# Nanobody substitutions at the surface of a response regulator receiver domain

The target is a response regulator receiver domain-containing protein from Pseudomonadota.

Target sequence: MTAAPKRLEGRTVLVVEDNAEIAFELASILEEAGAAVVGPVASVQSAYDQMGDRAIETALLDVTLRNNETAFPLADALAAQRIPFVFISGQSSALMPPRYRDRAFLNKPYKSEEVIEVVLASLQAGTSPD

Starting nanobody sequence: EVQLVESGGGLVQAGGSLRLSCAASGRTDSIFYIGWFRQAPGKERTFVARINWLRGSTYYADSVKGRFTISRDNAKNTVYLQMNSLKPEDTAIYYCAALSRDNIDFGYSYWGQGTQVTVSS

Predicted complex (target, then binder):
Amino acid sequence: MTAAPKRLEGRTVLVVEDNAEIAFELASILEEAGAAVVGPVASVQSAYDQMGDRAIETALLDVTLRNNETAFPLADALAAQRIPFVFISGQSSALMPPRYRDRAFLNKPYKSEEVIEVVLASLQAGTSPD
Amino acid sequence: EVQLVESGGGLVQAGGSLRLSCAASGRTDSIFYIGWFRQAPGKERTFVARINWLRGSTYYADSVKGRFTISRDNAKNTVYLQMNSLKPEDTAIYYCAALSRDNIDFGYSYWGQGTQVTVSS
């Protein structure tokens, strides 16, 4: 059997999500699609630690993390490095800071295909939408 | 809740091979990743490789890609690290570790006691 490469084959994706069930489900979805997952991690600091050891090509960032932390400082750092990312939210994108109100996001609840599609879109655009 | 026991370490000449084993017991249904780490004398512990417990996907540190292979035997709850083309810089205590699905910090919370690998020139 000659199979096409998996849709995310060879791509490196950071996952930042403090809900363990969601984080590990995302990691499994991405890995089954061929991606190398950095993390998953539950905090901005753990994300920085993981990124120090390797390059990432895109990221899935939950907007709210535990201990009153948000993913916005990490998003700012990724934007400064021109690394694309997609926010994951259970709330409307209108509640985002103005600088991120037009960014692509993945609404909860989502299906596995939606995860793959949003990651592919982020990679093919080369940057998050302006 | 998860117990891990490493075996298979020893002394080997440069260019040789070893196969390490990591036997898991206890709440193995909670395991998401099994990873191998190593610690050389006077150095910090560093990542070597990991495998997704249920799905089998693997990830390797750059320093071992192409030389080491991580695999699993689900029937035996055992993960293996096949180490080929060994170099003196691979000398270290090798630890296996488990990352549990229910660990709120997503860290490797369960560790074996380690097995010594010594590569002579």
């Amino acid at each position: 059997m000659t199979a096409a490469p998996k849709r995310l084959e060879g791509r490196t994706v950071l996952v930042v999500e403090d809900n363990a069930e969601i984080a590990f489900e995302l990691a499994s979805i991405l890995e089954e699609a061929g991606a190398a997952v950095v993390g998953p991690v539950a905090s901005v600091q753990s994300a920085y630690d993981q990124m120090g050891d390797r390059a990432i090509e895109t990221a899935l960032l939950d907007v709210t993390l535990r201990n009153n932390e948000t993913a916005f400082p990490l998003a700012d750092a990724l934007a400064a490095q021109r690394i694309p990312f997609v926010f994951i939210s259970g709330q409307s994108s209108a509640l985002m800071p103005p600088r991120y109100r037009d960014r692509a996001f993945l609404n909860k609840p989502y299906k596995s295909e939606e995860v793959i599609e949003v990651v592919l879109a982020s990679l093919q655009a080369g940057t998050s939408p302006d | 809740e998860v117990q891990l026991v490493e075996s298979g370490g020893g002394l080997v000449q440069a260019g040789g091979s070893l196969r390490l084993s990591c036997a898991a017991s206890g709440r193995t249904d909670s395991i998401f990743y099994i990873g191998w780490f190593r610690q050389a004398p006077g150095k910090e512990r560093t990542f070597v490789a990991r495998i997704n417990w249920l799905r089998g996907s693997t990830y390797y540190a750059d320093s071992v890609k192409g030389r080491f292979t991580i695999s699993r035997d689900n029937a035996k709850n055992t993960v293996y690290l096949q180490m080929n083309s060994l170099k003196p810089e691979d000398t270290a205590i090798y630890y296996c570790a488990a990352l549990s699905r229910d660990n709120i910090d997503f860290g490797y919370s369960y560790w074996g006691q380690g097995t010594q690998v010594t590569v002579s020139s």

The site covers a helix face running from Ala20 to Glu32, the stretch from Ala36 to Ala42, and nearby residues including Arg54 and Arg66. Both chains are numbered sequentially, without an antibody numbering scheme. All structures and statements about binding come from computation, and none has been tested experimentally. Each design alters the reference, meaning the best nanobody so far, and is compared with it.

## The target's acidic helix and its surroundings

With serine 57 to phenylalanine in CDR2, the nanobody is predicted to bind more tightly. The serine hydrogen-bonds to the target's Glu31, whereas the ring lies against both Glu31 and Glu32. Glutamate has a nonpolar stem, and covering it may be worth more than the hydrogen bond, since the nanobody's Tyr33, Arg50 and Asn52 already offer Glu31 polar partners. This design becomes the reference.

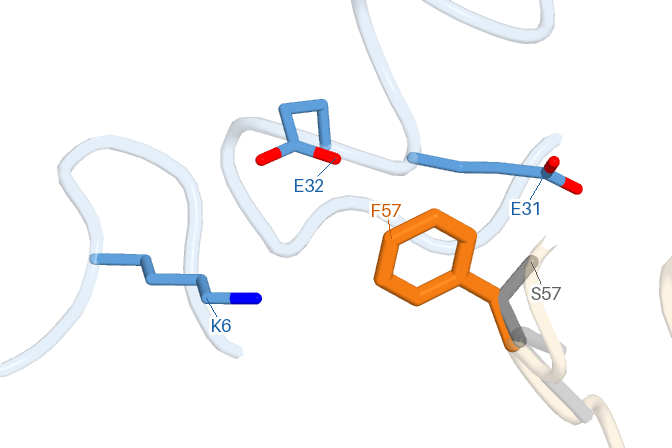
Serine 57 to phenylalanine near the target's Lys6, Glu31 and Glu32, with the old side chain gray, the new one orange and target residues blue. Dashes in these pictures mark polar contacts in a single prediction; the discussion ignores those that don't recur across predictions.

Tyrosine 33 to threonine in CDR1, together with phenylalanine 106 to glycine in CDR3, makes binding far less likely, by the model. In the reference, Tyr33 rests on and hydrogen-bonds to the target's Glu31, while Phe106 covers a largely nonpolar target patch of Asp18, Ala20, Ala23, Phe24, Pro40, Val41 and Ala42. Both rings are removed and the complex cannot be modelled reliably, so their separate contributions remain unknown.

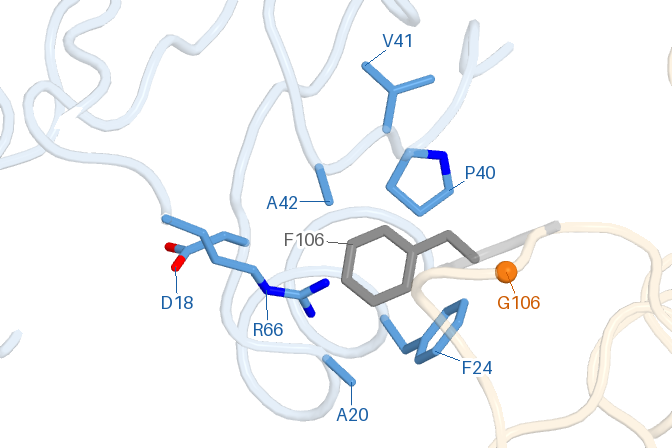
Phenylalanine 106 to glycine, laid onto the reference pose, with the target's Ala20, Phe24, Pro40 and Val41.

Combining asparagine 52 to glycine with phenylalanine 57 to tyrosine causes predicted affinity to fall sharply. No dependable pose emerges. Glycine cannot make the asparagine's hydrogen bond to the target's Glu31 and may loosen CDR2, while tyrosine adds a hydroxyl to the ring lying over Glu31 and Glu32. Either substitution, or both, could be responsible.

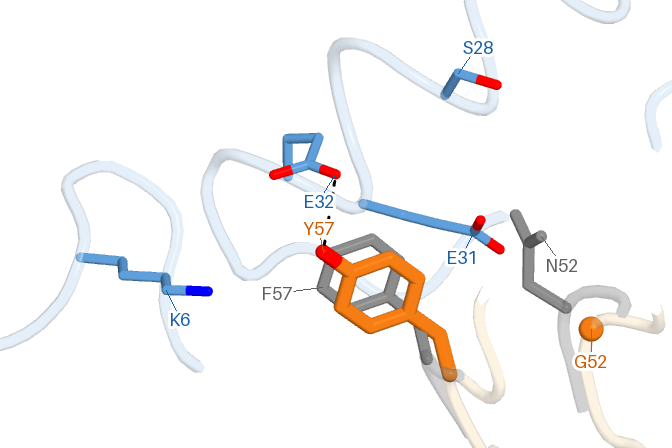
Asparagine 52 to glycine and phenylalanine 57 to tyrosine, with the target's Ser28, Glu31 and Glu32.

Tyrosine 59 to isoleucine leaves predicted affinity about the same. The tyrosine lies against the target's Ala36 and Arg54, and the shorter isoleucine reaches only Ala36. The contact with Arg54 therefore appears dispensable, although the reference retains Tyr59.

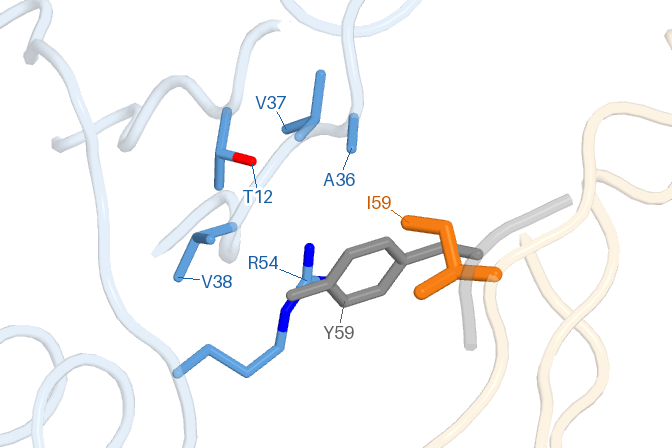
Tyrosine 59 to isoleucine beside the target's Ala36, Val37 and Arg54.

## CDR3 and CDR2 on either side of the site

A design carrying asparagine 103 to aspartate and glycine 107 to glutamine is more likely to bind, by the model. Position 103 has no persistent contact with the target before or after, and Gln107 only grazes the target's Ser46, which the glycine did not engage. These contacts do not explain the gain. A change in the shape or charge of CDR3 is possible, but neither substitution can be credited alone, and both enter the reference.

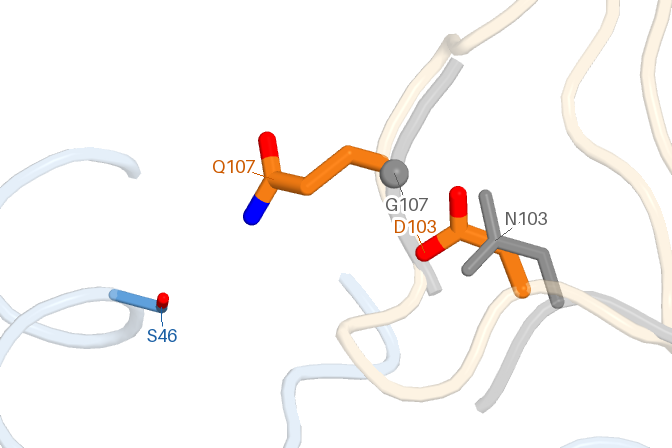
Asparagine 103 to aspartate and glycine 107 to glutamine, with the target's Ser46.

When arginine 50 changes to tyrosine, predicted affinity falls. The arginine forms a salt bridge with the target's Glu31 and hydrogen-bonds to the backbone of Val37 and Gly39. Tyrosine keeps hydrogen bonds to Glu31 and Val37 but gives up the charge pairing and the link to Gly39. Elsewhere, the nanobody's Gln107 gains a hydrogen bond to the target's Ser46, while its Asp105 loses a salt bridge to the target's Arg66. Arginine seems worth keeping even though it sits near the like charge of the target's Arg54.

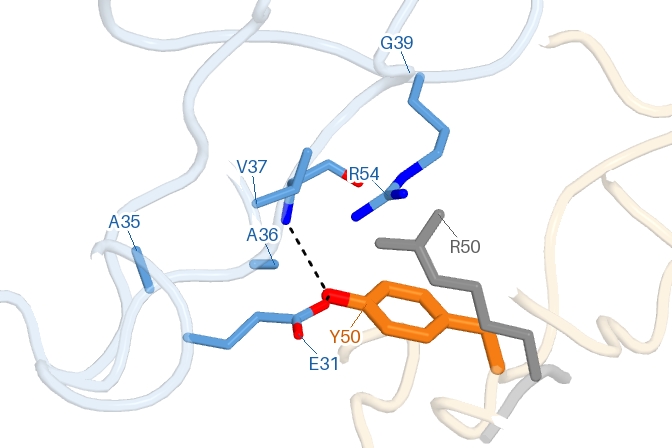
Arginine 50 to tyrosine, with the target's Glu31, Val37, Gly39 and Arg54.

The reversion of phenylalanine 57 to serine is predicted to bind more weakly. It restores the hydrogen bond to the target's Glu31 at the expense of the ring's cover over Glu31 and Glu32. The preference for phenylalanine thus holds with the altered CDR3.

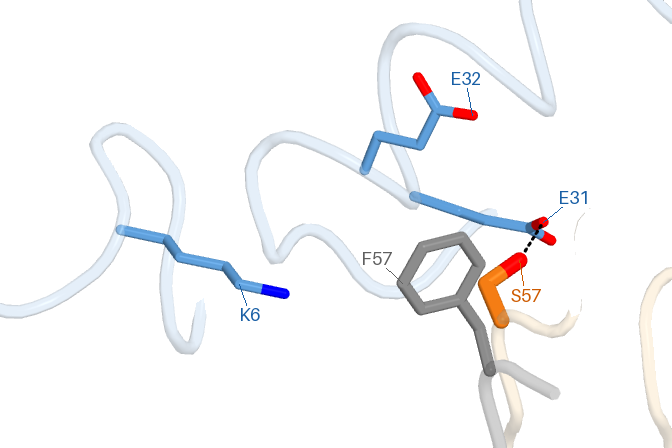
Phenylalanine 57 to serine near the target's Lys6, Glu31 and Glu32.

Phenylalanine 106 to tyrosine makes little difference to predicted binding. The ring keeps most of its packing on the target's nonpolar patch, and the residue gains hydrogen bonds to the target backbone from Glu17 through Ala20. These may merely repay the cost of taking a hydroxyl out of water. Phe106 stays in the reference.

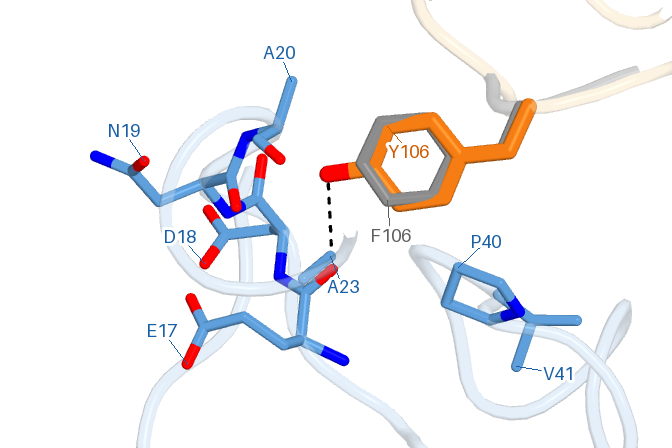
Tyrosine replacing phenylalanine 106, with the target's Glu17, Asp18, Asn19, Ala20 and Pro40.

With phenylalanine 106 to serine, the nanobody is predicted to bind more weakly. Of the whole target patch, serine engages only Pro40, touching it and hydrogen-bonding to its backbone. A small polar side chain apparently cannot make up for leaving so much nonpolar surface uncovered.

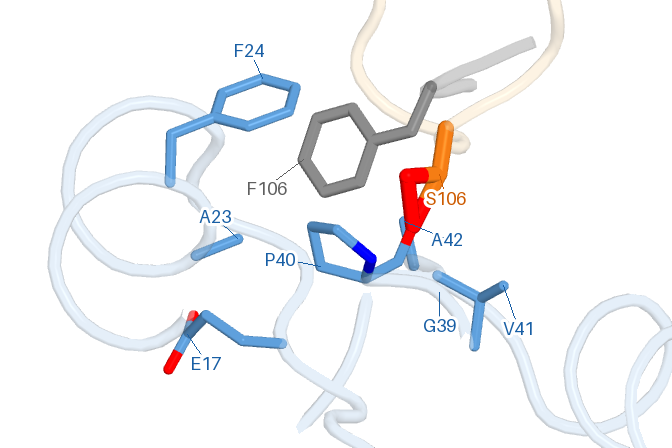
Phenylalanine 106 to serine, with the target's Ala23, Phe24, Pro40 and Val41.

## CDR1 and CDR2 along the helix face

Predicted affinity falls steeply on changing phenylalanine 32 to leucine. The CDR1 ring sits against the target's Phe24 and Ala27, whereas leucine contacts Phe24 and Pro40. The nanobody's Ile104 now leans on the target's Arg66, and the salt bridge from Asp105 to that arginine disappears. Hydrophobicity alone seems insufficient here, perhaps because a flat aromatic ring fits the helix and helps seat the neighboring loop.

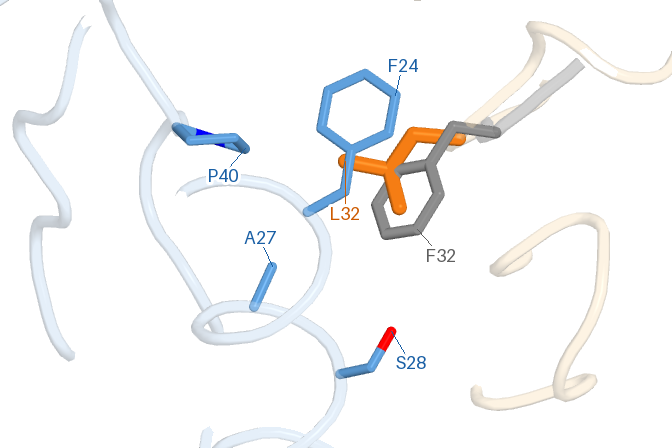
Phenylalanine 32 to leucine, with the target's Phe24, Ala27, Ser28 and Pro40.

Arginine 55 to tryptophan is less likely to bind, by the model. The arginine pairs with the target's Glu32, but tryptophan finds no lasting contact. Although the nanobody's Ile104 gains packing against the target's Arg66, this apparently does not compensate for the lost salt bridge.

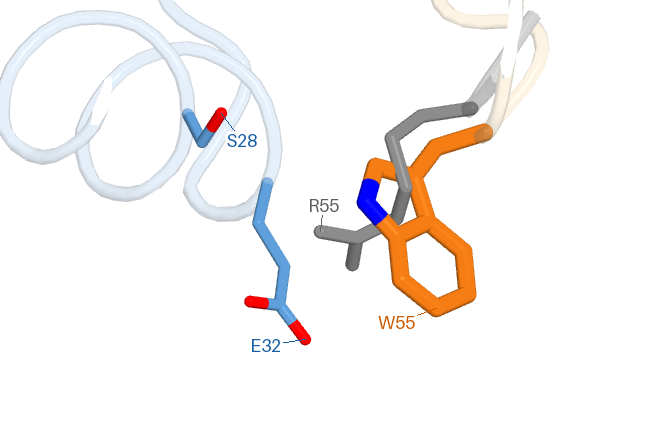
Arginine 55 to tryptophan near the target's Ser28 and Glu32.

For tyrosine 33 to lysine, the prediction is much weaker binding. Lysine could in principle pair with the target's Glu31, yet the model cannot place the nanobody with confidence. Losing the ring that both covers and hydrogen-bonds to this glutamate is a plausible cause.

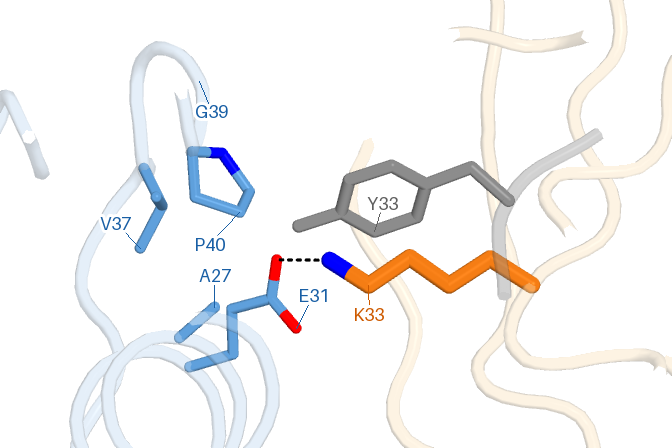
Tyrosine 33 to lysine, with the target's Ala27, Glu31 and Pro40.

Changing tyrosine 33 to arginine also makes predicted affinity fall sharply. Arginine does form a salt bridge with the target's Glu31 and a hydrogen bond to the Gly39 backbone, but the tyrosine's packing is gone. The lysine and arginine results together suggest that the ring matters more than opposite charge. Another cation may also be unwelcome where the nanobody's Arg50 already pairs with Glu31.

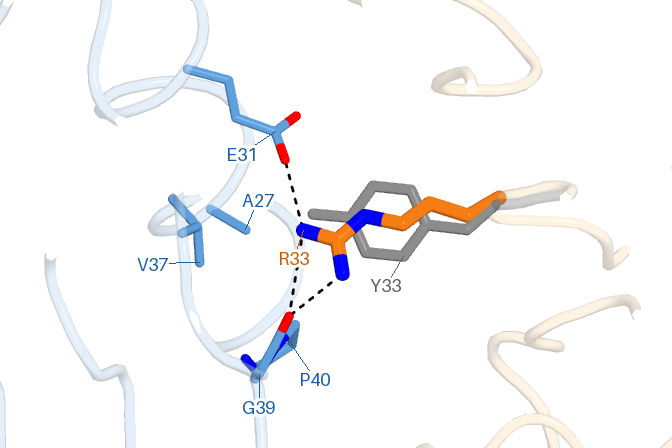
Tyrosine 33 to arginine, with the target's Glu31, Val37 and Gly39.

## CDR3 and the patch around the target's Phe24

Predicted binding is essentially unchanged by arginine 101 to lysine. Both side chains carry a positive charge and only brush the target's Ala20 and Phe24, so the exchange alters little at the interface. The reference keeps Arg101.

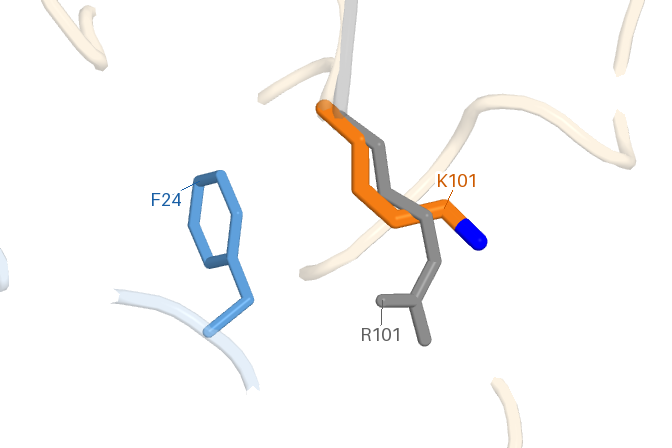
Arginine 101 to lysine near the target's Phe24.

Phenylalanine 57 to serine paired with phenylalanine 106 to glycine is predicted to bind more weakly. Ser57 again trades packing for a hydrogen bond to the target's Glu31. The pose shifts, and Gly106 gives up the nonpolar patch, instead forming a backbone hydrogen bond to the target's Gln50. The nanobody's Ile104 moves onto the target's Ala20 and Phe24, its Asn52 bonds to the target's Ser28, and its Asp105 loses the salt bridge with the target's Arg66. Because Ser57 alone already lowers predicted affinity, the glycine's share is uncertain.

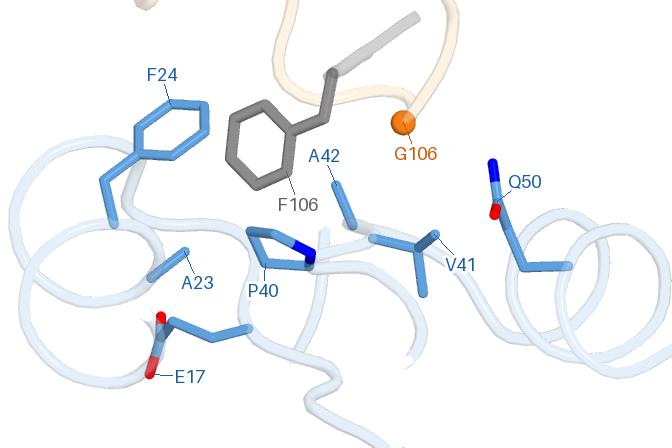
Phenylalanine 106 to glycine, with the target's Phe24, Pro40, Val41 and Gln50.

With phenylalanine 106 to methionine, predicted affinity rises. Methionine covers the target's Ala20, Ala23, Phe24, Pro40, Val41 and Ala42, as the ring does, but no longer touches Asp18. The contacts alone do not settle why this helps, though a flexible nonpolar chain may follow the surface more closely than a rigid ring. This design becomes the reference.

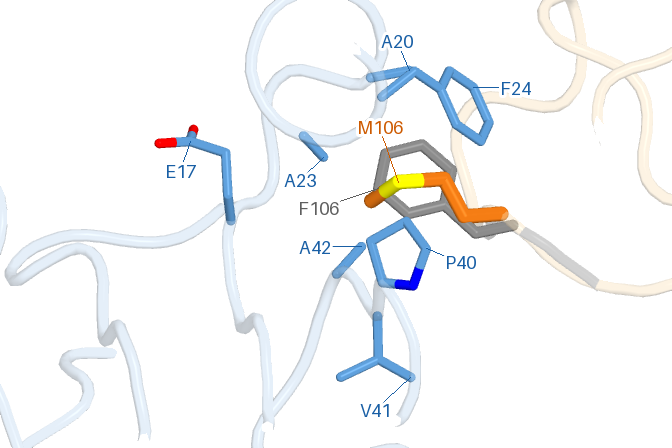
Phenylalanine 106 to methionine, with the target's Ala20, Ala23, Phe24, Pro40 and Val41.

## The assembled interface

The best design carries serine 57 to phenylalanine, asparagine 103 to aspartate, phenylalanine 106 to methionine and glycine 107 to glutamine. It is predicted to bind far more tightly than the starting nanobody, and its interface is modelled with confidence.

Final nanobody sequence: EVQLVESGGGLVQAGGSLRLSCAASGRTDSIFYIGWFRQAPGKERTFVARINWLRGFTYYADSVKGRFTISRDNAKNTVYLQMNSLKPEDTAIYYCAALSRDDIDMQYSYWGQGTQVTVSS

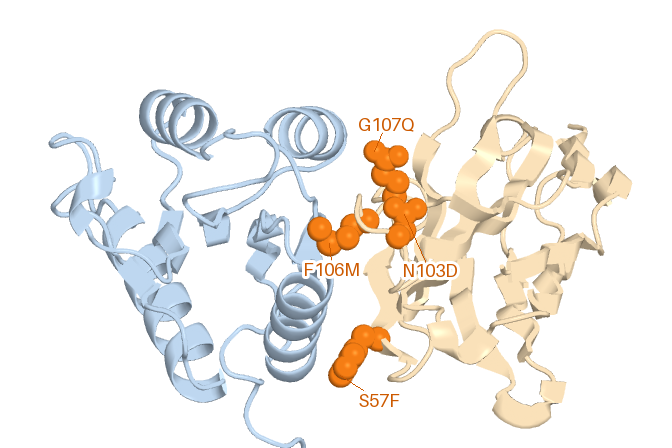
The whole final complex, with the target pale blue, the nanobody pale orange and the side chains that differ from the start as orange spheres.

At the target's Glu31 and Glu32, the predictions favor a mixture of aromatic cover and charge pairing: tyrosine at nanobody position 33, phenylalanine at 57, and arginines at 50 and 55. On the nonpolar surface around the target's Phe24, they favor phenylalanine at nanobody position 32 and a large hydrophobic residue at 106, where methionine does best and phenylalanine and tyrosine are comparable.

The nanobody's Asp103 and Gln107 are favored as a pair, while positions 59 and 101 tolerate the alternatives tried. Its Asn52, Leu99, Ile104 and Asp105 keep their contacts in the best design, but none is varied alone.

The predictions argue against leucine at nanobody position 32, a cation at 33, serine at 57 or 106, and aromatic replacements for the arginines at 50 and 55. On this target, a new hydrogen bond or salt bridge is not expected to repay the loss of a well-packed side chain.